A binder for this site on the Helicobacter nucleoside triphosphate pyrophosphatase faces a mixed chemical problem. Greasy side chains, which favor burial, lie among charged ones, which need water or a partner, and beside them runs a strand whose backbone offers hydrogen bonds.

The target sequence is: MLLLASSSPTRKTLLEDFGVVFEQYPLAFEEEKISTITPKSFAYQACRLKLESVLKEIKELKQNAILVADSVIEVEGKLQRKAQTKEQAKAMLELQSGREITIITAQILKSKNLEVCDVSKTRLWLGDFKEKDLQKYLDSGLWNGKAGGVMVEGFHKKYILKQNGLLSTAMGLSVEKFLPFFEII

The starting binder, a 71-residue minibinder, is: NHLLKKLLKKIQKAIERFIELVVEMEKDNPDFFAQVIVHFRDPKDGKLKIITVIIEKNNGVLTITITVRLA

Folding the sequences together gives this model.
């Protein structure tokens, strides 16, 4: 039995789609405490901090292992985190339009005797966003809680011209890569 | 010893499956990078042991590197 320590509905759906048995534990996390400059370091450190946070919060763990994950976006050499305002989300999305973006997802599986760490990335080559579509997405609020406002299962889906890497990585959890390890926890 | 061999066999099997899955999933991708780092604490001596698996394809050329360290 796996504990998914994440508030992400998308990560929940990914595990369900791959037939993984788990329970979700919603986790609040403050990204401001991370000071590293590389996207891979940032995602990994966020995962470490999330793991530490859930271990401090849980009085008794009934599951065999905890899974945490974190995603960041790199566009034009710049890191995009969760937008704090609609205006920030707009700026992030406008930078993505017609460009290549990279989604970096770090994930950690921790059991009593085992810890498995992965940092994966997916590159997407995006078409130019239509202003009408972009405005509708911004007004919807669905960008909230997403690194760079990236929603590959939604707004971004029709704009993906080319993909290198797993769609699951771009959605926030590289489930395929951990399937063998879920079997030995 | 027996406990260490049993745990290492489980980890080895999982790593082999990880490699097979990644290679198959990326079989048509000429350029990719995959890595997994496995930490386990040996119940006999309490020491941390680390296995790093790197799978790379660069212009269609596949490289798999497995590094094992004992702390």
């Amino acid at each position: 039995m796996l504990l998914l320590a994440s508030s992400s509905p998308t990560r929940k759906t990914l595990l369900e789609d791959f037939g993984v048995v788990f329970e979700q534990y919603p986790l609040a996390f403050e990204e401001e405490k991370i000071s590293t400059i590389t996207p891979k370091s940032f995602a990994y450190q966020a995962c470490r901090l999330k793991l530490e946070s859930v271990l401090k919060e849980i009085k008794e763990l009934k599951q065999n292992a905890i899974l945490v994950a974190d995603s960041v976006i790199e566009v034009e050499g710049k890191l995009q985190r969760k937008a704090q305002t609609k205006e920030q989300a707009k700026a992030m999305l406008e930078l993505q339009s017609g460009r290549e973006i990279t989604i970096i997802t770090a994930q950690i599986l921790k059991s009593k005797n085992l810890e498995v760490c992965d940092v994966s990335k997916t590159r997407l080559w995006l078409g130019d966003f239509k202003e009408k579509d972009l405005q509708k997405y911004l007004d919807s609020g669905l960008w909230n809680g997403k690194a760079g406002g990236v929603m590959v299962e939604g707004f971004h889906k029709k704009y993906i011209l080319k993909q290198n890497g797993l769609l699951s990585t771009a959605m926030g959890l590289s489930v395929e890569k951990f399937l063998p390890f879920f079997e030995i926890i | 010893n027996h406990l260490l061999k049993k745990l290492l066999k489980k980890i080895q099997k999982a790593i082999e499956r990880f490699i097979e899955l990644v290679v198959e999933m990326e079989k048509d991708n000429p350029d990719f990078f995959a890595q997994v780092i496995v930490h386990f604490r040996d119940p006999k001596d309490g020491k941390l042991k680390i296995i790093t698996v790197i799978i790379e394809k660069n212009n269609g050329v596949l490289t798999i590197t497995i590094t094992v360290r004992l702390a």

All structures and binding effects described here, however plausible, are computed predictions and not measurements.

Residues numbered above 100 belong to the target, and all others to the binder. At the start, the binder's second helix lies against the target helix bearing Lys177, Pro180, Phe181 and Ile184, while its first strand pairs with the target's Asn113 to Cys117. Each step makes one or more changes to the parent, the best design so far, and is compared with it.

What does the first step, p.Lys10Arg + p.Ala14Pro + p.Val38Ile, do? Predicted affinity is about unchanged, so the parent stays. In the helix, Arg10 only grazes Ile184, where lysine packed, and Pro14 keeps alanine's contacts with Pro180, Phe181 and Ile184. In the strand, Ile38 covers Val116 and Phe181 as valine did. Proline usually strains a helix, but no net cost shows here.

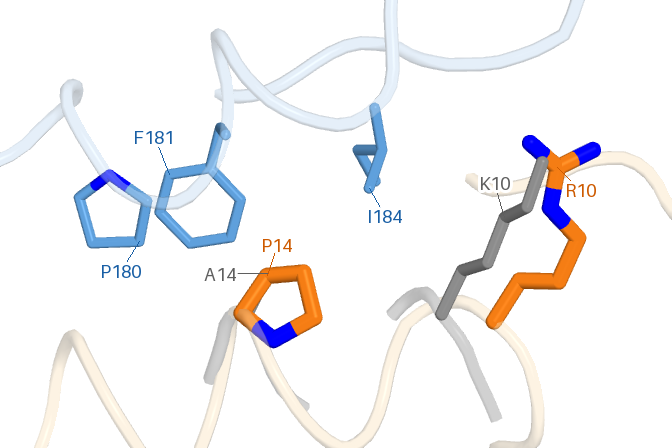
Binder changes p.Ala14Pro and p.Lys10Arg beside Pro180, Phe181 and Ile184, with old side chains gray, new ones orange and target residues blue. Dashes in these pictures mark polar contacts in a single prediction; the discussion ignores those that don't recur across predictions.

How does p.Ile15Leu + p.Asn29Gln + p.Gln35Glu fare? It is predicted to be tolerated, without displacing the parent. Leu15 in the helix still packs on Phe181, and Gln29 in the loop retains the hydrogen bond to Asn164. Strand position 35 is marginal with either residue, glutamate just brushing Asp118. These similar side chains appear to do similar jobs.

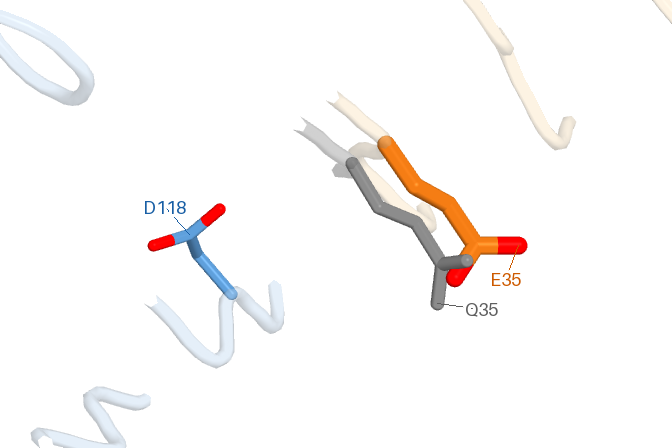
The p.Gln35Glu change with the target's Asp118.

What follows from p.Phe18Asp + p.Phe40Ser? Predicted affinity decreases sharply. Phe18 in the helix packed on Lys177 and Phe181, whereas aspartate offers only a salt bridge to Lys177. Strand residue 40 gives up Leu114, the pose shifts, and Ala14 leaves Ile184. A charge pair probably cannot repay the loss of two aromatic rings, though their separate costs are unknown.

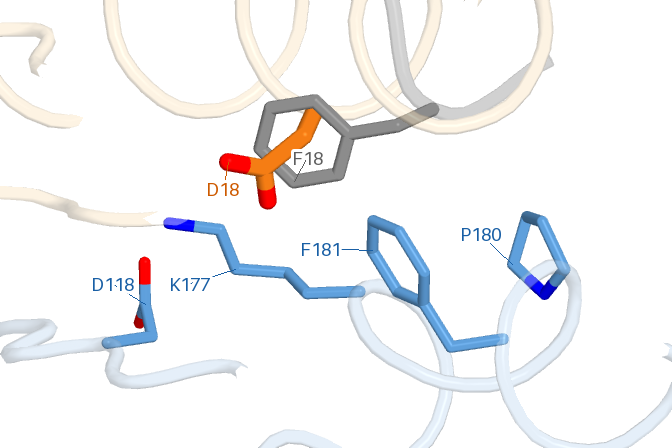
The p.Phe18Asp change with the target's Asp118, Lys177, Pro180 and Phe181.

Where does p.Arg17Val + p.Met25Ile + p.Val36Tyr lead? It comes out behind in the prediction. Along the helix, Val17 keeps Pro180 but lacks arginine's salt bridge to Glu183, and Ile25 trades Glu176 for Lys177. In the strand, Tyr36 reaches Leu114 and Val116 as well as Phe181. The binder shifts, losing Ile15's packing on Phe181 and Ile37's backbone bond to Cys117. The bulky tyrosine may crowd the interface, but it is not tested alone.

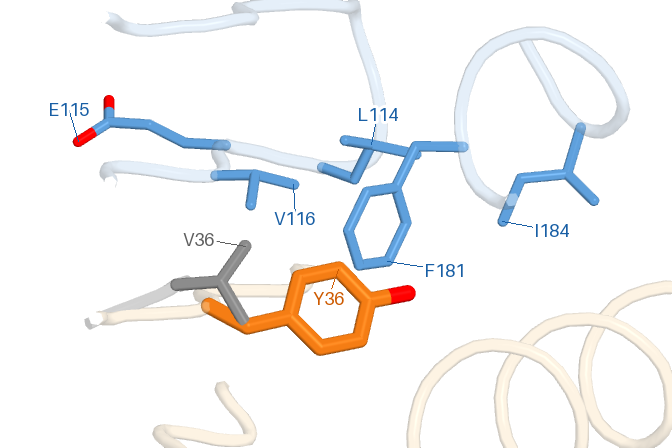
The p.Val36Tyr change with the target's Leu114, Glu115, Val116, Phe181 and Ile184, the old binder laid onto the new pose.

What is the effect of p.Phe18Gln + p.Asn29Asp? The variant is far inferior by the score. Gln18 still meets Phe181 but no longer Lys177, and Asp29 loses the loop's hydrogen bond to Asn164. Reduced nonpolar cover and a missing polar link could both contribute.

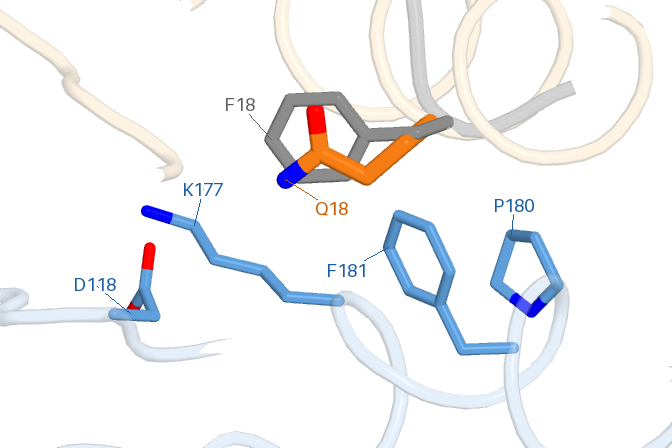
The p.Phe18Gln change with the target's Asp118, Lys177, Pro180 and Phe181.

How does the design respond to p.Leu21Met + p.Phe33Ile + p.Val38Arg? Predicted affinity decreases. In a shifted pose, helix residue Met21 adds Lys177 to leucine's Pro180 contact, and strand residue Ile33 gains packing and a backbone bond with Val119. However, Arg38 abandons Val116 and Phe181, and Ile37 loses its bond to Cys117. Putting a charge where valine covered a greasy surface is a plausible cause.

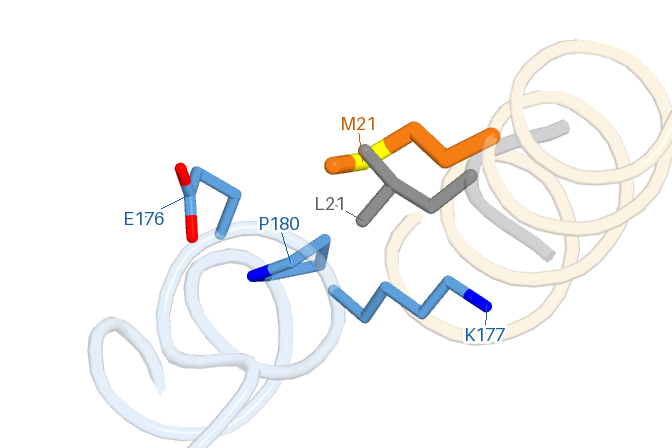
The p.Leu21Met change with the target's Glu176, Lys177 and Pro180, the old binder laid onto the new pose.

What comes of p.Leu21Ala + p.Ala34Pro? The pair is predicted to be very damaging. Ala21 falls short of Pro180, on which leucine packed, and Pro34 loses alanine's faint touch on Lys177. Proline has no backbone NH and may disturb the binder's first strand, although this step cannot divide the blame.

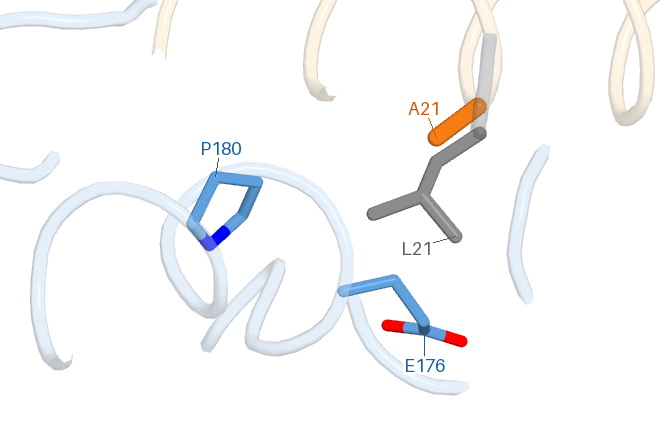
The p.Leu21Ala change with the target's Glu176 and Pro180.

What happens with p.Phe32Tyr + p.His39Asn? It comes out ahead in the prediction and becomes the parent. Both positions lie in the first strand. Residue 32 has no steady target contact before or after, while Asn39 keeps histidine's backbone bond to Glu115 and adds a side-chain hydrogen bond to it. An amide is a good donor for a carboxylate, which may explain the gain, though tyrosine could contribute indirectly.

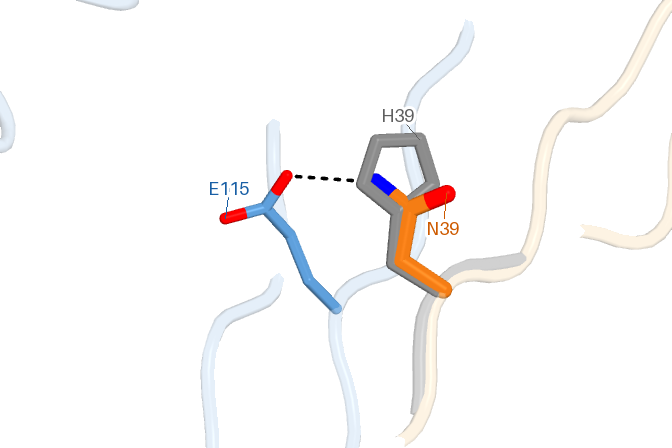
The p.His39Asn change with the target's Glu115.

What does p.Asn1Met + p.Leu21Asn + p.Thr67Glu bring? The variant is level by the score and is not kept. Position 1 at the terminus and position 67 in the third strand remain away from the target. Asn21 merely skims Glu176 and Pro180, so leucine's packing seems dispensable here. That casts suspicion on Pro34 in the earlier p.Leu21Ala step.

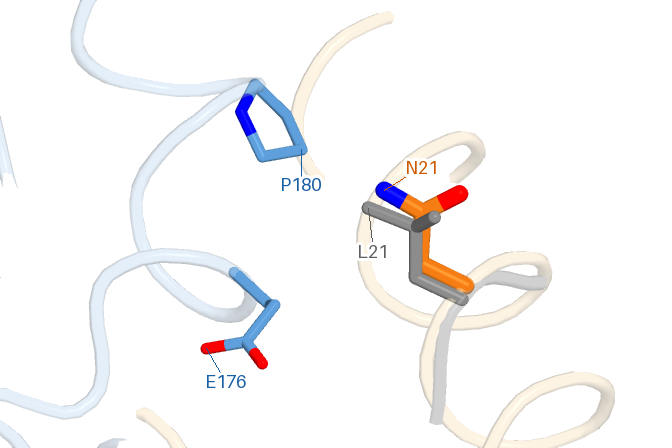
The p.Leu21Asn change with the target's Glu176 and Pro180.

How do the helix changes p.Phe18Val + p.Glu26Lys turn out? The design is inferior by the score. The shorter Val18 touches Phe181 but not Lys177, and Lys26 barely reaches Asn164, where glutamate had no steady contact. Ala14 loses Ile184 and Met25 loses Glu176, although Arg17 gains a salt bridge to Glu183. Valine may simply fill too little space, but the charge reversal could also matter.

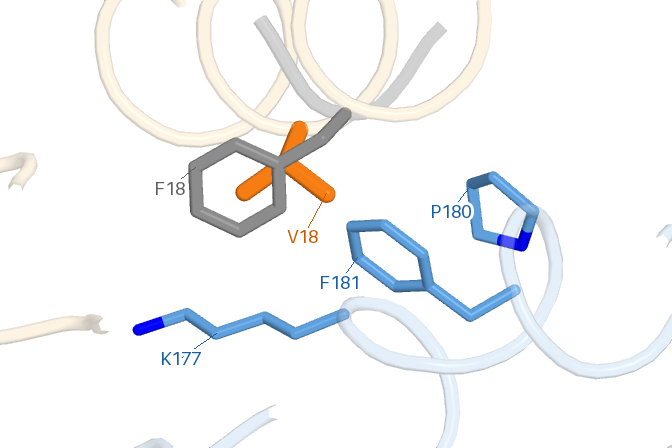
The p.Phe18Val change with the target's Lys177, Pro180 and Phe181.

What does p.Val36Arg do by itself? Predicted affinity decreases steeply. Valine packed on Phe181 from the strand, whereas arginine lies along Val116, forms a salt bridge with Asp118 and bonds to the backbone of Lys177. The pose shifts, and the helix loses contacts with Pro180, Phe181 and Ile184. Accommodating this long, charged side chain apparently costs more than its new bonds return.

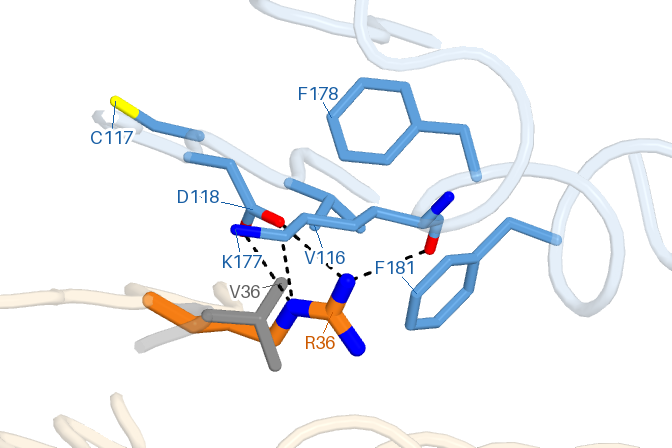
The p.Val36Arg change with the target's Val116, Cys117, Asp118, Lys177, Phe178 and Phe181.

What does p.Val36Ile do at the same position? It is predicted to be tolerated, and the parent stays. Isoleucine retains Phe181 and extends to Val116 and Phe178. A compact, branched hydrocarbon seems to suit this spot, but the added contacts bring no evident benefit.

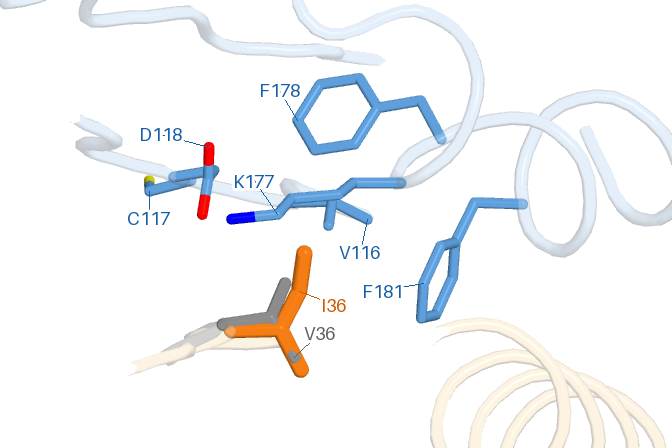
The p.Val36Ile change with the target's Val116, Cys117, Asp118, Lys177, Phe178 and Phe181.

What results from p.Ile11Val + p.Phe18Gln + p.Ile37Met? Predicted affinity holds roughly steady, leaving the parent in place. Val11 in the helix loses firm packing on Leu114, while Gln18 keeps Phe181 and exchanges Lys177 for a hydrogen bond to Asp118. The pose shifts, with strand residue 37 pairing with Glu115 instead of Cys117 and Glu26 forming a salt bridge to Lys177. These new bonds may compensate for the missing ring, so the effect of Gln18 seems to depend on its setting.

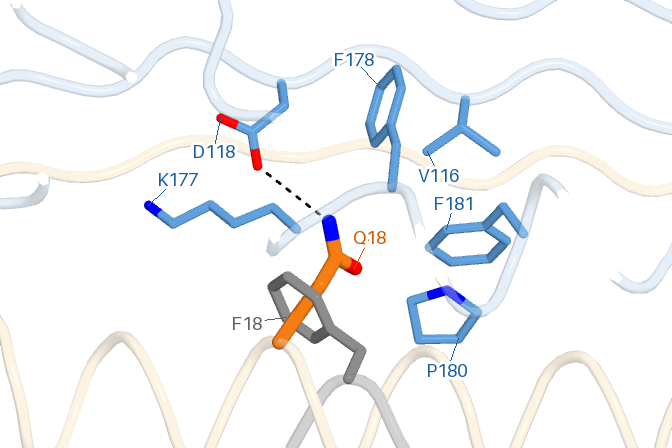
The p.Phe18Gln change with the target's Val116, Asp118, Lys177, Phe178, Pro180 and Phe181.

How does p.Phe18Thr + p.Asn39Ala compare? The prediction puts it behind the parent. Thr18 packs on Lys177 and bonds to its backbone but leaves Phe181, and Ala14 loses Ile184. Ala39 preserves the backbone pairing with Glu115 but cannot make asparagine's side-chain bond. Either loss could be responsible.

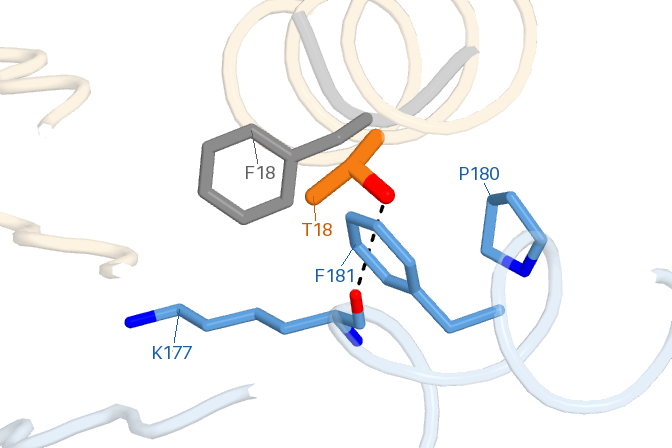
The p.Phe18Thr change with the target's Lys177, Pro180 and Phe181.

What is the result of p.Lys10Gln + p.Asn29His? This pair is predicted to be damaging. Gln10 packs on Ile184 as lysine did, but His29 lacks the loop's hydrogen bond to Asn164, and Arg41 loses its backbone bond to Asn113. The earlier Gln29 variant kept the Asn164 bond and held level, whereas the Asp29 variant lost it and fell. A neutral amide may therefore suit this loop, though none of these changes was made alone.

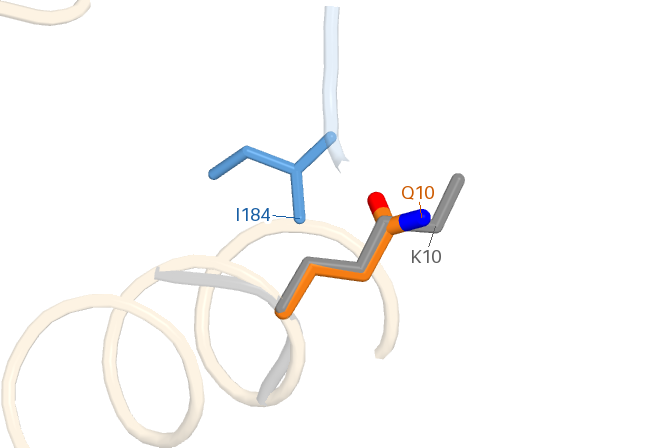
The p.Lys10Gln change with the target's Ile184.

What happens when p.Arg17Ser is made alone? Predicted affinity increases, and this design becomes the parent. Serine packs on Pro180 as arginine did, and in the outgoing parent arginine has no steady salt bridge to lose. The binder resettles: Phe18 gains Val116 and Phe178, and Ile11 moves from Leu114 to Ile184, while Val36 loses Phe181 and Ile37 its bond to Cys117. Trimming this helix side chain may let Phe18 sit deeper. The earlier Val17 variant fell behind, but it carried other changes.

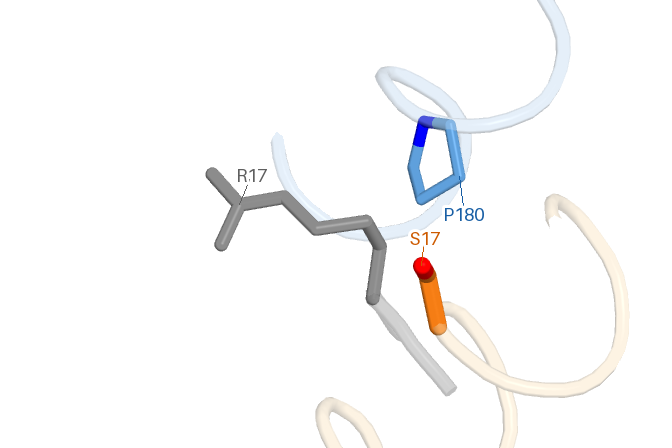
The p.Arg17Ser change with the target's Pro180.

Where does p.Ile11Thr + p.Ile37Arg + p.Thr65Val leave the design? It is superior by the score, and all three changes are carried forward. Thr11 keeps the helix contact with Ile184, Arg37 keeps the backbone bond to Glu115, and position 65 in the third strand stays clear of the target. Val36 regains Phe181 and Glu26 packs on Lys177, while Asn39 loses bonds to Lys112 and Asn113. Arginine may complement the acidic Glu115, but no salt bridge appears, and the contacts do not clearly explain the gain.

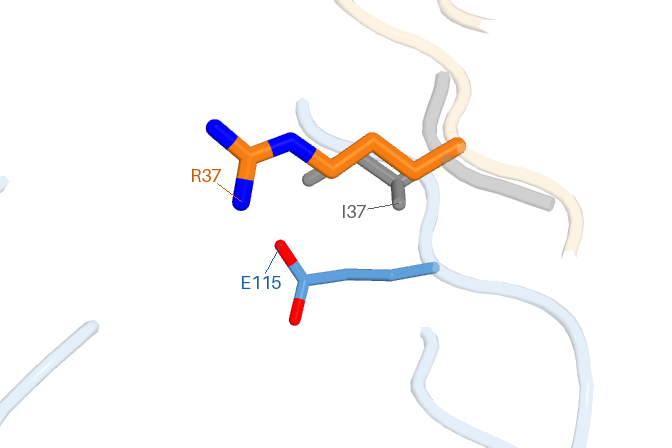
The p.Ile37Arg change with the target's Glu115.

What does p.Ala14Met + p.Phe18Leu + p.Val36Ala do? It comes out far behind in the prediction, and the variant cannot be placed reliably on the target. Its contacts are therefore unknown. In the parent, Ala14 and Phe18 in the helix and Val36 in the strand all meet Phe181. Enlarging the first while shrinking the others plausibly spoils their joint fit.

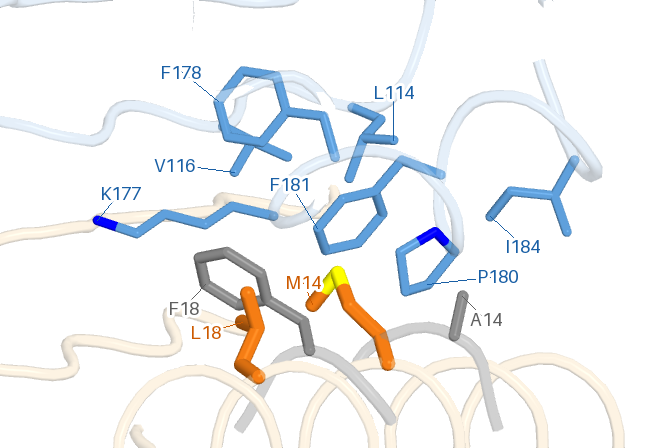
The p.Phe18Leu and p.Ala14Met changes with the target's Leu114, Val116, Lys177, Phe178, Pro180, Phe181 and Ile184, the variant laid onto the earlier design's pose.

The best design overall carries p.Ile11Thr + p.Arg17Ser + p.Phe32Tyr + p.Ile37Arg + p.His39Asn + p.Thr65Val. It is far superior to the start by the score, and its interface is predicted with confidence.

Its sequence is: NHLLKKLLKKTQKAIESFIELVVEMEKDNPDYFAQVRVNFRDPKDGKLKIITVIIEKNNGVLTIVITVRLA

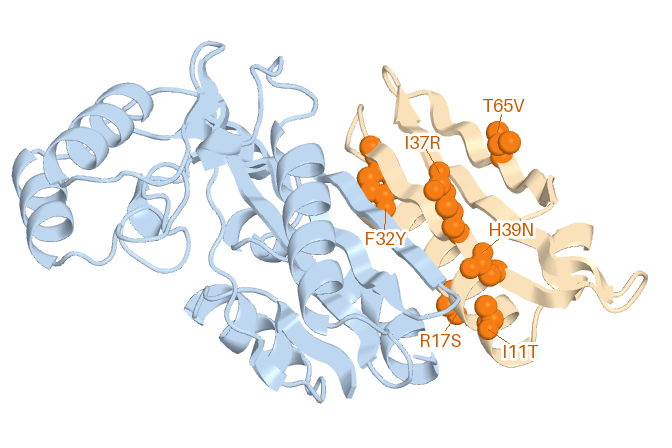
The final complex, with the target pale blue, the binder pale orange and side chains that differ from the start shown as orange spheres.

For this target, the predictions favor close nonpolar packing around Phe181. Phenylalanine at binder position 18 spans Val116, Lys177, Phe178 and Phe181. No variant replacing it comes out ahead, although one with glutamine holds level. Position 36 suits valine or isoleucine, and Ala14 and Ile15 complete the cover. Beside Pro180, serine is favored over arginine at position 17, while position 21 seems more forgiving.

The predictions also favor backbone pairing along the target strand. In the best design, Phe33, Gln35, Arg37 and Asn39 pair with Val119, Cys117, Glu115 and Asn113 respectively, a register different from the starting one. Polar partners occupy the rim, with Glu26 against Lys177, Tyr32 against Asp118 and the binder's loop against Asn164, where an amide at position 29 is the safer choice.

The clearest thing to avoid is arginine at position 36. Combined changes also argue, less firmly, against tyrosine there, a charge at 18 or 38, proline at 34, and resizing several side chains around Phe181 at once. In these predictions, a new salt bridge does not make up for disrupted packing at the center of the site.